# Mutations in an antibody Fv modelled against UPF0201 protein DRO42_00580

An arginine with both acidic and basic antibody side chains around it marked the site on the target, UPF0201 protein DRO42_00580 from a Candidatus Bathyarchaeota archaeon. All structures and binding outcomes here were computed, and none was tested by experiment.

Target sequence: MTRVEIAVEAVVNPTESVEKVERAVRNVLGDVDLKQHTRGNTTVLECHMNGVESLRHLREQLRRARIRGAARALLTRSTQGSTLIFGLNRQAAYAGRVSFYHSREAPLGPIKITIRGDVDAAIRYLCEQ

Starting Fv: VH: EVQLQESGAELMKPGASVKISCKATGYIFFFFDYEWIKQRPGHSLEWIGEIKLLYGIEYYNEKVKGKVTFTADASSNTAYMQLSSLTSEDSAVYYCARRDIFGQYWGQGTTLTVSS VL: DIELTQSPATLSVTPGDSVSLSCRASQSVGNGLHWYQQKSHESPRLLIKYASTLQSGIPSRFSGSGSGTDFTLSINSVETEDFGVYFCQQAESETKTFGGGTKLDIK

Structure prediction before any mutation:
């Protein structure tokens, strides 16, 4: 059993509906347990999962989009020690597509995914298995 | 294992400005929120504000508006807090903290002393 | 600003005792209440977030409970390394605030 902790975070901007952001998250990560937290007038959606198998839906999305090679390169350089952190474009996710977040292109921010532990195993799971 | 390295202690005169740095490691600098916290000797912690780099959003405690400015340099993985118009009330330890969903990491603190 | 009132201000105990520290908010903060420990000459350390979620690397003798305005940090069987100051923080509002702290001292 590969030891990884996985966390998902998506900030619901004032111009967005919670339901749309939830759908975007579920389109790329599947049926995950999303919890809501507030700060002032902002809602944050969070999910905590364990094990690489929690990433099964994302793995299938990357495979379907035929971008696993590019994903491996991006994920590898997004690793520091035992921490891997990256973003998915939420507008693409809402449309049912997986695309990596590029901070200068998406003012609404990403679906942020943080993986801690055996991050090399997580990358292999997502990109090679 | 993640460390935040703050700039060293500062001795300043009233009316001056100071810029305190908080250097993080790695490519993933801009995925984090950076917070700044003040602690005067014998006092509790006081939240100064934060910068959410992914969103380009800065929050300031109302009490420090006009005195404090946050900036960041992605090329050096460093967050900055500038304090202007220093008074003796600004003498304190200033912490930076980096927040992610798993937890929060604090710098070692920068001691600022403002005396005439 | 949301004010947080911590009580007691100081709590003197013997290692092995179990203790509860109180934090009361001036208005509801939902579960947006976090607990920090600060030992002498150290930076604060996050213990519990969202009232009850124990952080990685924090001993299981620490636990948190409460919601709304009344929150409790519990330490079951205090150890010598637990002495220090404990702060609560609310992050429900845009401006975050800390409580005044509870000093946990050896009796």
């Amino acid at each position: 059993m590969t030891r990884v902790e996985i966390a998902v975070e998506a900030v619901v901007n004032p111009t967005e509906s919670v339901e749309k952001v939830e759908r975007a998250v579920r389109n790329v990560l599947g049926d995950v347990d999303l919890k809501q937290h507030t700060r002032g007038n902002t809602t944050v959606l969070e999910c905590h999962m364990n094990g690489v198998e929690s990433l099964r839906h994302l793995r299938e999305q990357l495979r379907r989009a035929r971008i696993r090679g590019a994903a491996r390169a991006l994920l590898t350089r997004s690793t520091q020690g035992s921490t891997l952190i990256f973003g998915l474009n939420r507008q693409a996710a809402y449309a049912g597509r997986v695309s990596f977040y590029h901070s200068r292109e998406a003012p609404l921010g990403p679906i942020k995914i943080t993986i801690r532990g055996d991050v090399d195993a997580a990358i292999r799971y997502l990109c090679e298995q | 294992e993640v460390q935040l390295q703050e700039s060293g202690a500062e001795l300043m005169k009233p009316g001056a400005s100071v810029k305190i740095s908080c250097k993080a490691t790695g490519y993933i600098f801009f995925f984090f929120d950076y917070e700044w916290i003040k602690q005067r000797p014998g006092h509790s912690l006081e939240w100064i504000g934060e910068i959410k780099l992914l969103y380009g959003i800065e929050y300031y405690n109302e009490k420090v508006k006009g005195k404090v400015t946050f900036t960041a340099d992605a090329s050096s993985n460093t967050a900055y807090m500038q304090l202007s118009s220093l008074t003796s009330e600004d003498s304190a330890v200033y912490y930076c903290a980096r927040r992610d969903i798993f937890g929060q990491y604090w710098g070692q603190g920068t001691t600022l002393t403002v005396s005439s | 600003d949301i004010e947080l009132t911590q009580s007691p201000a100081t709590l003197s105990v013997t290692p092995g005792d179990s203790v509860s520290l109180s934090c009361r908010a001036s208005q509801s903060v939902g579960n947006g209440l976090h607990w920090y420990q600060q030992k002498s000459h150290e930076s604060p350390r996050l213990l519990i977030k969202y009232a009850s979620t124990l952080q990685s690397g924090i001993p299981s003798r620490f636990s948190g409970s409460g919601s709304g305005t009344d929150f409790t940090l519990s330490i079951n069987s205090v150890e010598t390394e637990d002495f220090g100051v404990y702060f609560c923080q609310q992050a429900e509002s845009e401006t975050k605030t800390f409580g005044g702290g509870t000093k946990l001292d050896i009796k």

Numbering runs sequentially along each chain. The arginine, target R39, formed a salt bridge with heavy E50 and lay near heavy R99 and light K96. Hydrophobic residues of the heavy CDRs covered neighbouring target strands. Each mutant was compared with the current lead, initially the starting Fv.

## Heavy F31I

Heavy F31I caused a large decline in predicted binding. In CDR-H1, F31 had rested against target I85, F86 and K112, with a backbone hydrogen bond to K112. The mutant could not be placed reliably and was discarded. A short, branched side chain probably could not replace the broad ring.

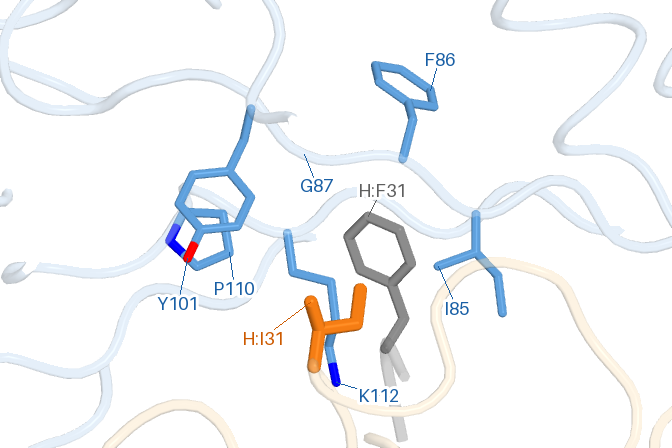
Heavy F31I near target I85, F86 and K112, with the old side chain gray, the new one orange and target residues blue. In every panel, a dashed line is a polar contact in that particular model; the discussion ignores those that don't recur across predictions.

## Heavy F30L and F31L

Engineered into the current lead, heavy F30L and F31L greatly loosened predicted binding. The rings had contacted target S103 and the I85 patch, respectively, and the leucines gave no dependable pose. The discarded pair fitted a need for an aromatic residue at heavy 31, although F30L may have contributed.

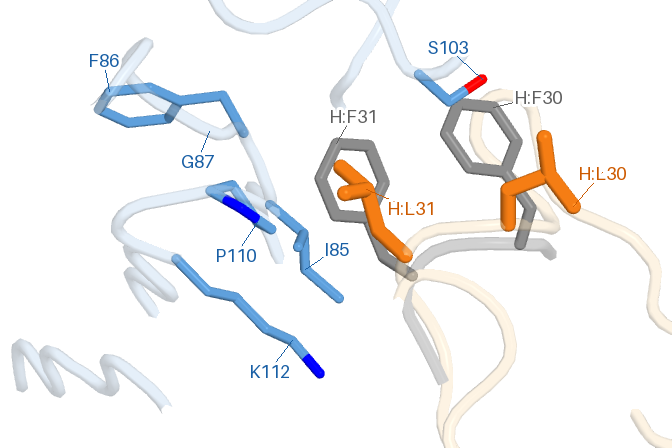
Heavy F30L and F31L near target I85, F86, S103 and K112.

## Heavy F102I

With heavy F102I, the current lead was roughly matched as a predicted binder. Isoleucine kept the CDR-H3 contacts with target E5, I6, A7, T114 and R116, suggesting that this surface did not require a ring. Heavy K52 gained a salt bridge with target E9 while light-chain contacts were lost. F102 stayed.

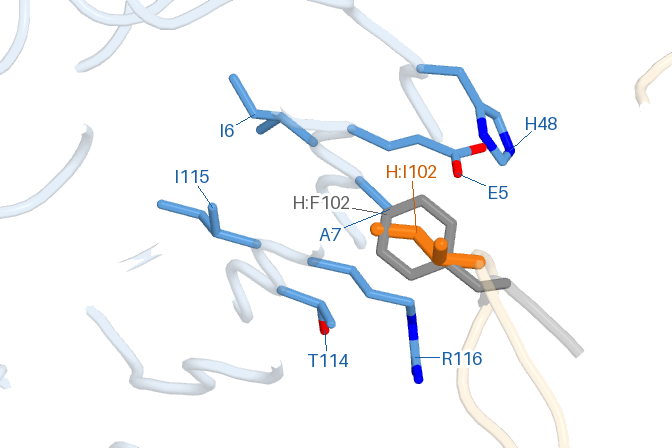
Heavy F102I near target E5, I6, A7, T114 and R116.

## Heavy F31W

Heavy F31W, placed in the current lead, shifted predicted binding favorably. Tryptophan preserved the phenylalanine's contacts and also reached target G87. Glycine leaves the strand backbone exposed, which plausibly suited a wider flat ring. This mutant became the current lead.

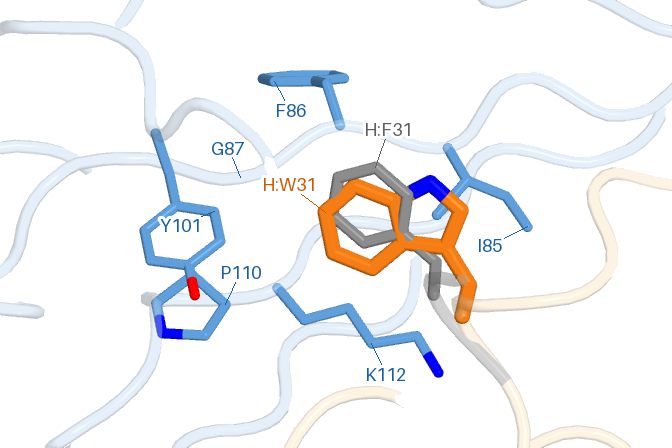
Heavy F31W near target I85, F86, G87 and K112.

## Heavy I28L

The mutation heavy I28L brought an improvement in predicted binding. In CDR-H1, isoleucine had touched target S78, whereas leucine lay against Q80 and I85. Branching farther from the backbone may have helped it reach the nonpolar I85. The mutation was carried forward.

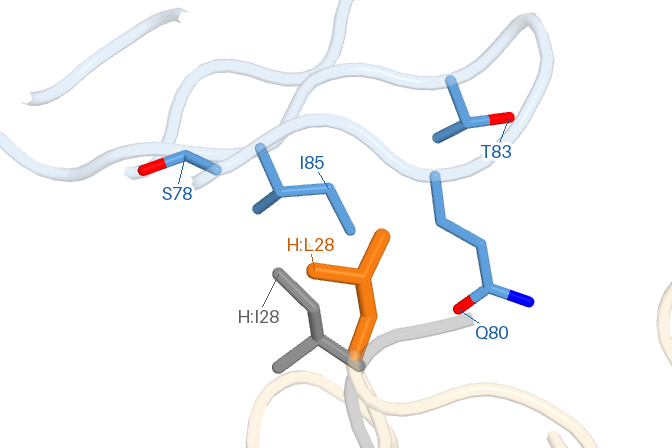
Heavy I28L near target S78, Q80 and I85.

## Heavy L53G and light Y50R

Introduced together, heavy L53G and light Y50R weakened predicted binding severely. Heavy 53 had no persistent target contact in either form, while light R50 only grazed target H37, against which the tyrosine had packed. Heavy Y27 also lost its backbone hydrogen bond to target Q80. Glycine may have made CDR-H2 too flexible, but the effects were not separable. Both were dropped.

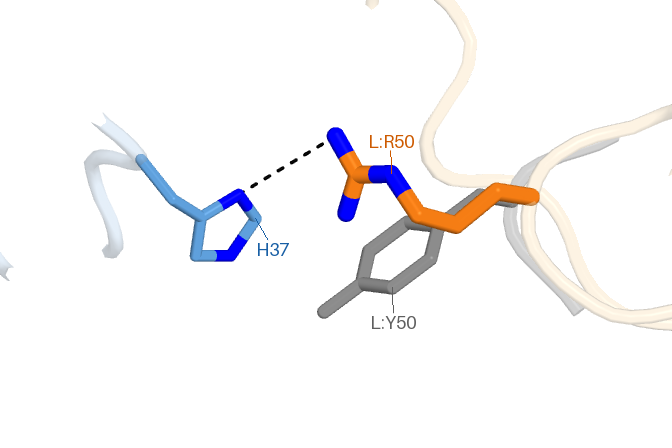
Light Y50R near target H37, with the old binder laid onto the new pose.

## Light Y50Q and S93Y

Against the mutant bearing light Y50Q and S93Y, the current lead remained the better predicted binder. Glutamine in CDR-L2 lost the contact with target H37, while CDR-L3 position 93 kept its backbone hydrogen bond to target R39. Light E92 also came away from target T38 and G40. A weaker light-chain hold could explain the decline, and neither mutation was kept.

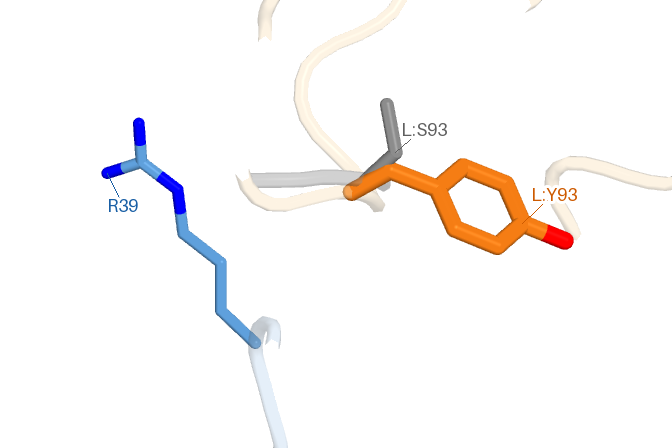
Light S93Y near target R39, with the old binder laid onto the new pose.

## Heavy Y55W and G103D

Heavy Y55W and G103D together moved predicted binding in a favorable direction. In CDR-H2, tyrosine had covered target V11, G109 and P110; tryptophan gave up G109 but added E9, A10 and K112. In CDR-H3, aspartate formed a salt bridge with target R116, where glycine had made no lasting contact. Broader packing, charge pairing or both may have helped, despite light Y50 leaving target H37. Both were adopted.

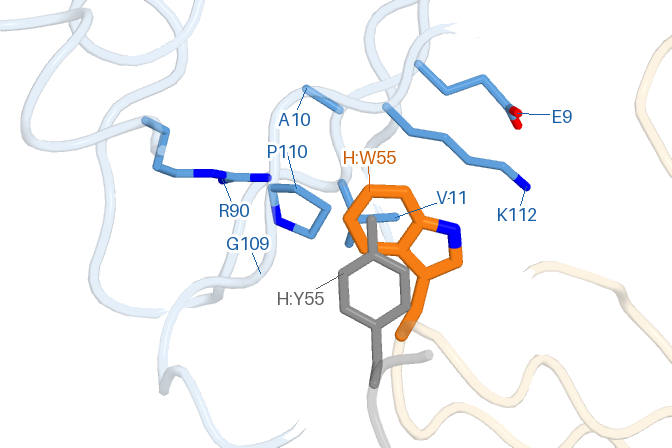
Heavy Y55W near target E9, A10, V11, P110 and K112.

## Heavy F30I and W31F

The combination of heavy F30I and W31F produced little change in predicted binding. Position 30 exchanged packing on target R104 for a glancing contact with S103, and position 31 lost target G87 and Y101. These losses did not explain the even result, which suggested that phenylalanine at 31 could suffice in this background. The current lead stood.

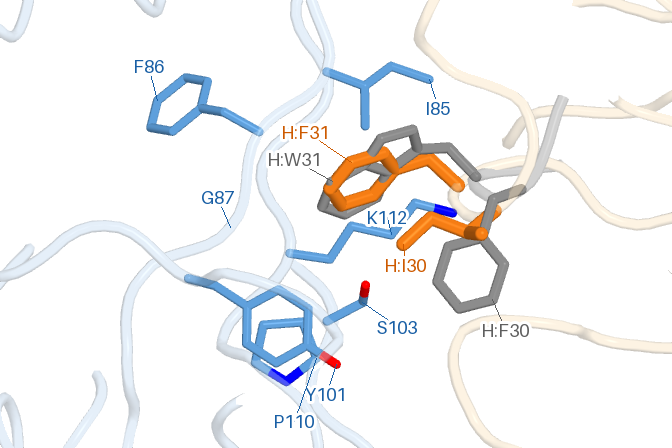
Heavy F30I and W31F near target I85, G87, Y101 and S103.

## Heavy I101F

Built into the current lead, heavy I101F approximately preserved predicted binding. Isoleucine in CDR-H3 had touched target A7, E9, H48 and T114, and phenylalanine kept A7 and H48. Heavy F102 also reached H48, perhaps compensating. I101 was retained.

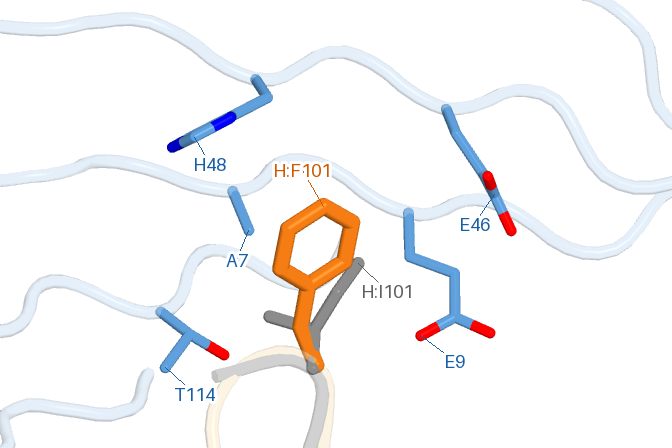
Heavy I101F near target A7, E9, H48 and T114.

## Light E94G

Once light E94G was made, the current lead was the stronger predicted binder of the two. Glycine in CDR-L3 kept the backbone hydrogen bond to target R39 and added one to T38, but lost packing on G40. Heavy CDR-H1 also lost contacts with target R77, Y101 and R104. Removing an acid near R39 may have been costly as well. E94 stayed.

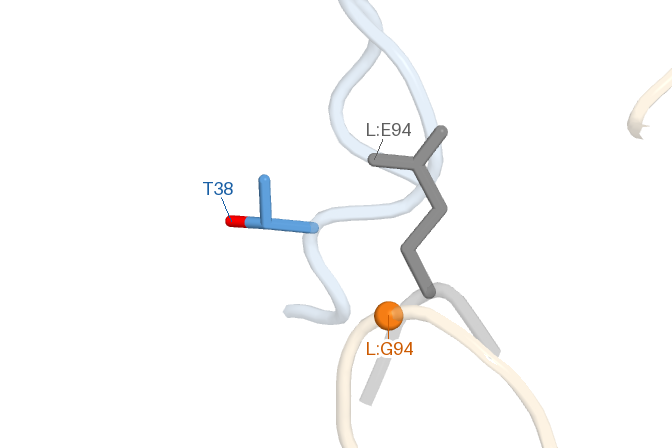
Light E94G near target T38, with the old binder laid onto the new pose.

## Heavy F30E and F102Y

Heavy F30E and F102Y left predicted binding about where it was. Glutamate lost the ring's contact with target R104 and scarcely reached S103. Tyrosine kept most of the packing at 102 and hydrogen-bonded to the backbone of target I6 and A7. Either both positions were tolerant or the effects cancelled. The pair was not adopted.

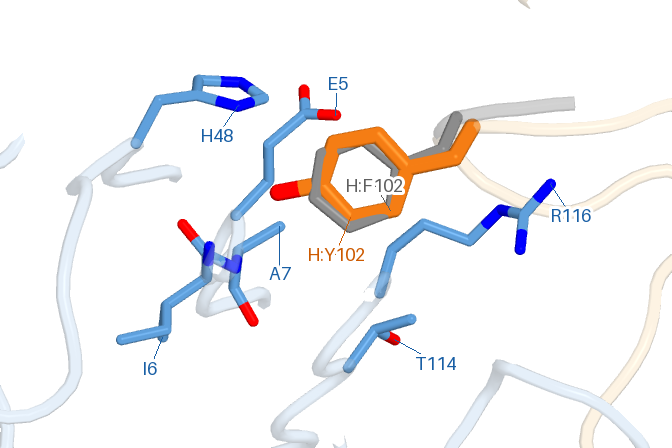
Heavy F102Y near target E5, I6, A7, T114 and R116.

## Heavy K52Q and L54V

Two CDR-H2 mutations, heavy K52Q and L54V, improved predicted binding. Lysine had placed a positive charge near target R39, which neutral glutamine only brushed. Valine kept the leucine's contact with target P110 but released Y101 and K112, while heavy F30 gained Y101 and heavy W31 gained P110. Reduced repulsion or repacking could account for the gain. Both entered the current lead.

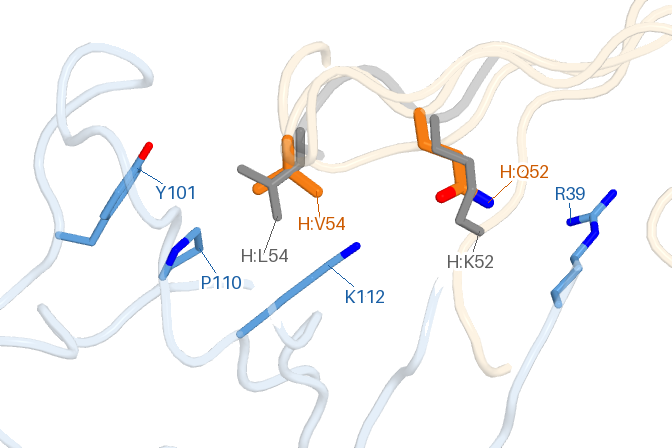
Heavy K52Q and L54V near target R39, Y101, P110 and K112.

## Heavy Q52R

Engineered into the current lead, heavy Q52R kept predicted binding roughly level. Glutamine had made little contact, whereas arginine formed a salt bridge with target E9 but approached target K112. Attraction and repulsion possibly balanced, so a positive charge here was not necessarily harmful. Q52 remained.

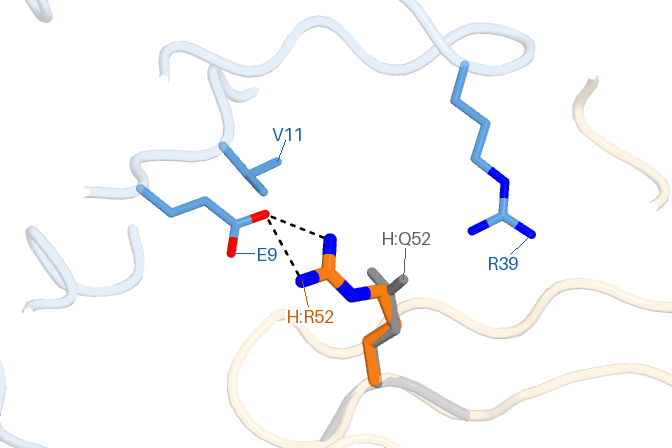
Heavy Q52R near target E9, V11 and R39.

## Heavy I101V and light K96R

With heavy I101V and light K96R, the mutant about equalled the current lead in predicted binding. Valine held target A7 and T114 but lost E9 and H48, suggesting that those contacts were dispensable. Light R96, like the lysine, left a positive charge near target R39. Neither was carried forward.

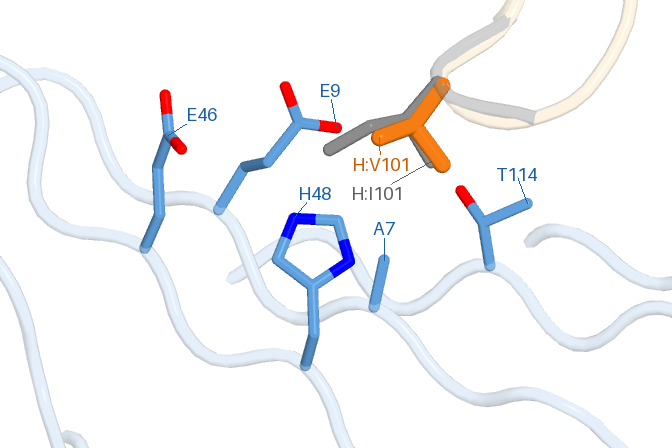
Heavy I101V near target A7, E9, H48 and T114.

## The resulting Fv

The best design carried heavy I28L, F31W, K52Q, L54V, Y55W and G103D. It had a confidently modelled interface and far better predicted binding than the starting Fv.

Final Fv: VH: EVQLQESGAELMKPGASVKISCKATGYLFFWFDYEWIKQRPGHSLEWIGEIQLVWGIEYYNEKVKGKVTFTADASSNTAYMQLSSLTSEDSAVYYCARRDIFDQYWGQGTTLTVSS VL: DIELTQSPATLSVTPGDSVSLSCRASQSVGNGLHWYQQKSHESPRLLIKYASTLQSGIPSRFSGSGSGTDFTLSINSVETEDFGVYFCQQAESETKTFGGGTKLDIK

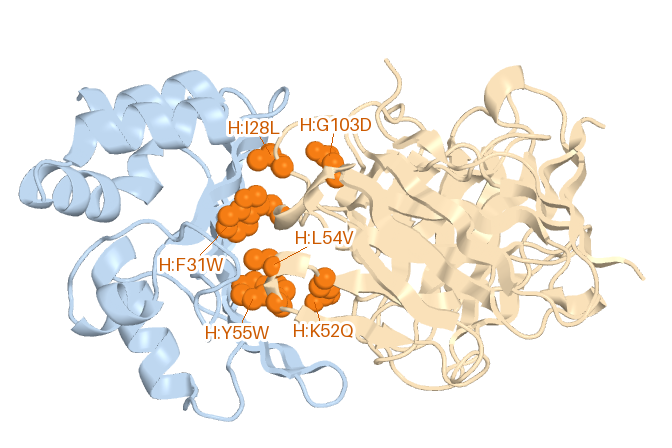
The final complex, with the target pale blue, the binder pale orange and side chains that differ from the start as orange spheres.

## What the predictions favored

The predictions favored a mainly hydrophobic heavy-chain surface across the target strands. Heavy 31 called for an aromatic residue over target I85, F86 and K112, with tryptophan preferred in the direct comparison, and heavy 28 for leucine beside target Q80 and I85. Heavy 101 and 102, around target A7 and T114, accepted aliphatic or aromatic side chains.

Heavy W55 over target V11 and P110 with heavy D103 opposite target R116 was favored as a pair, as was heavy Q52 with V54. Heavy E50 supplied a counter-charge to target R39 but was never varied.

The predictions argued against isoleucine or leucine at heavy 31 and glycine at light 94. Replacing light Y50 and introducing heavy G53 also warranted caution, though these appeared only in double mutants. New salt bridges or hydrogen bonds did not by themselves guarantee better predicted binding.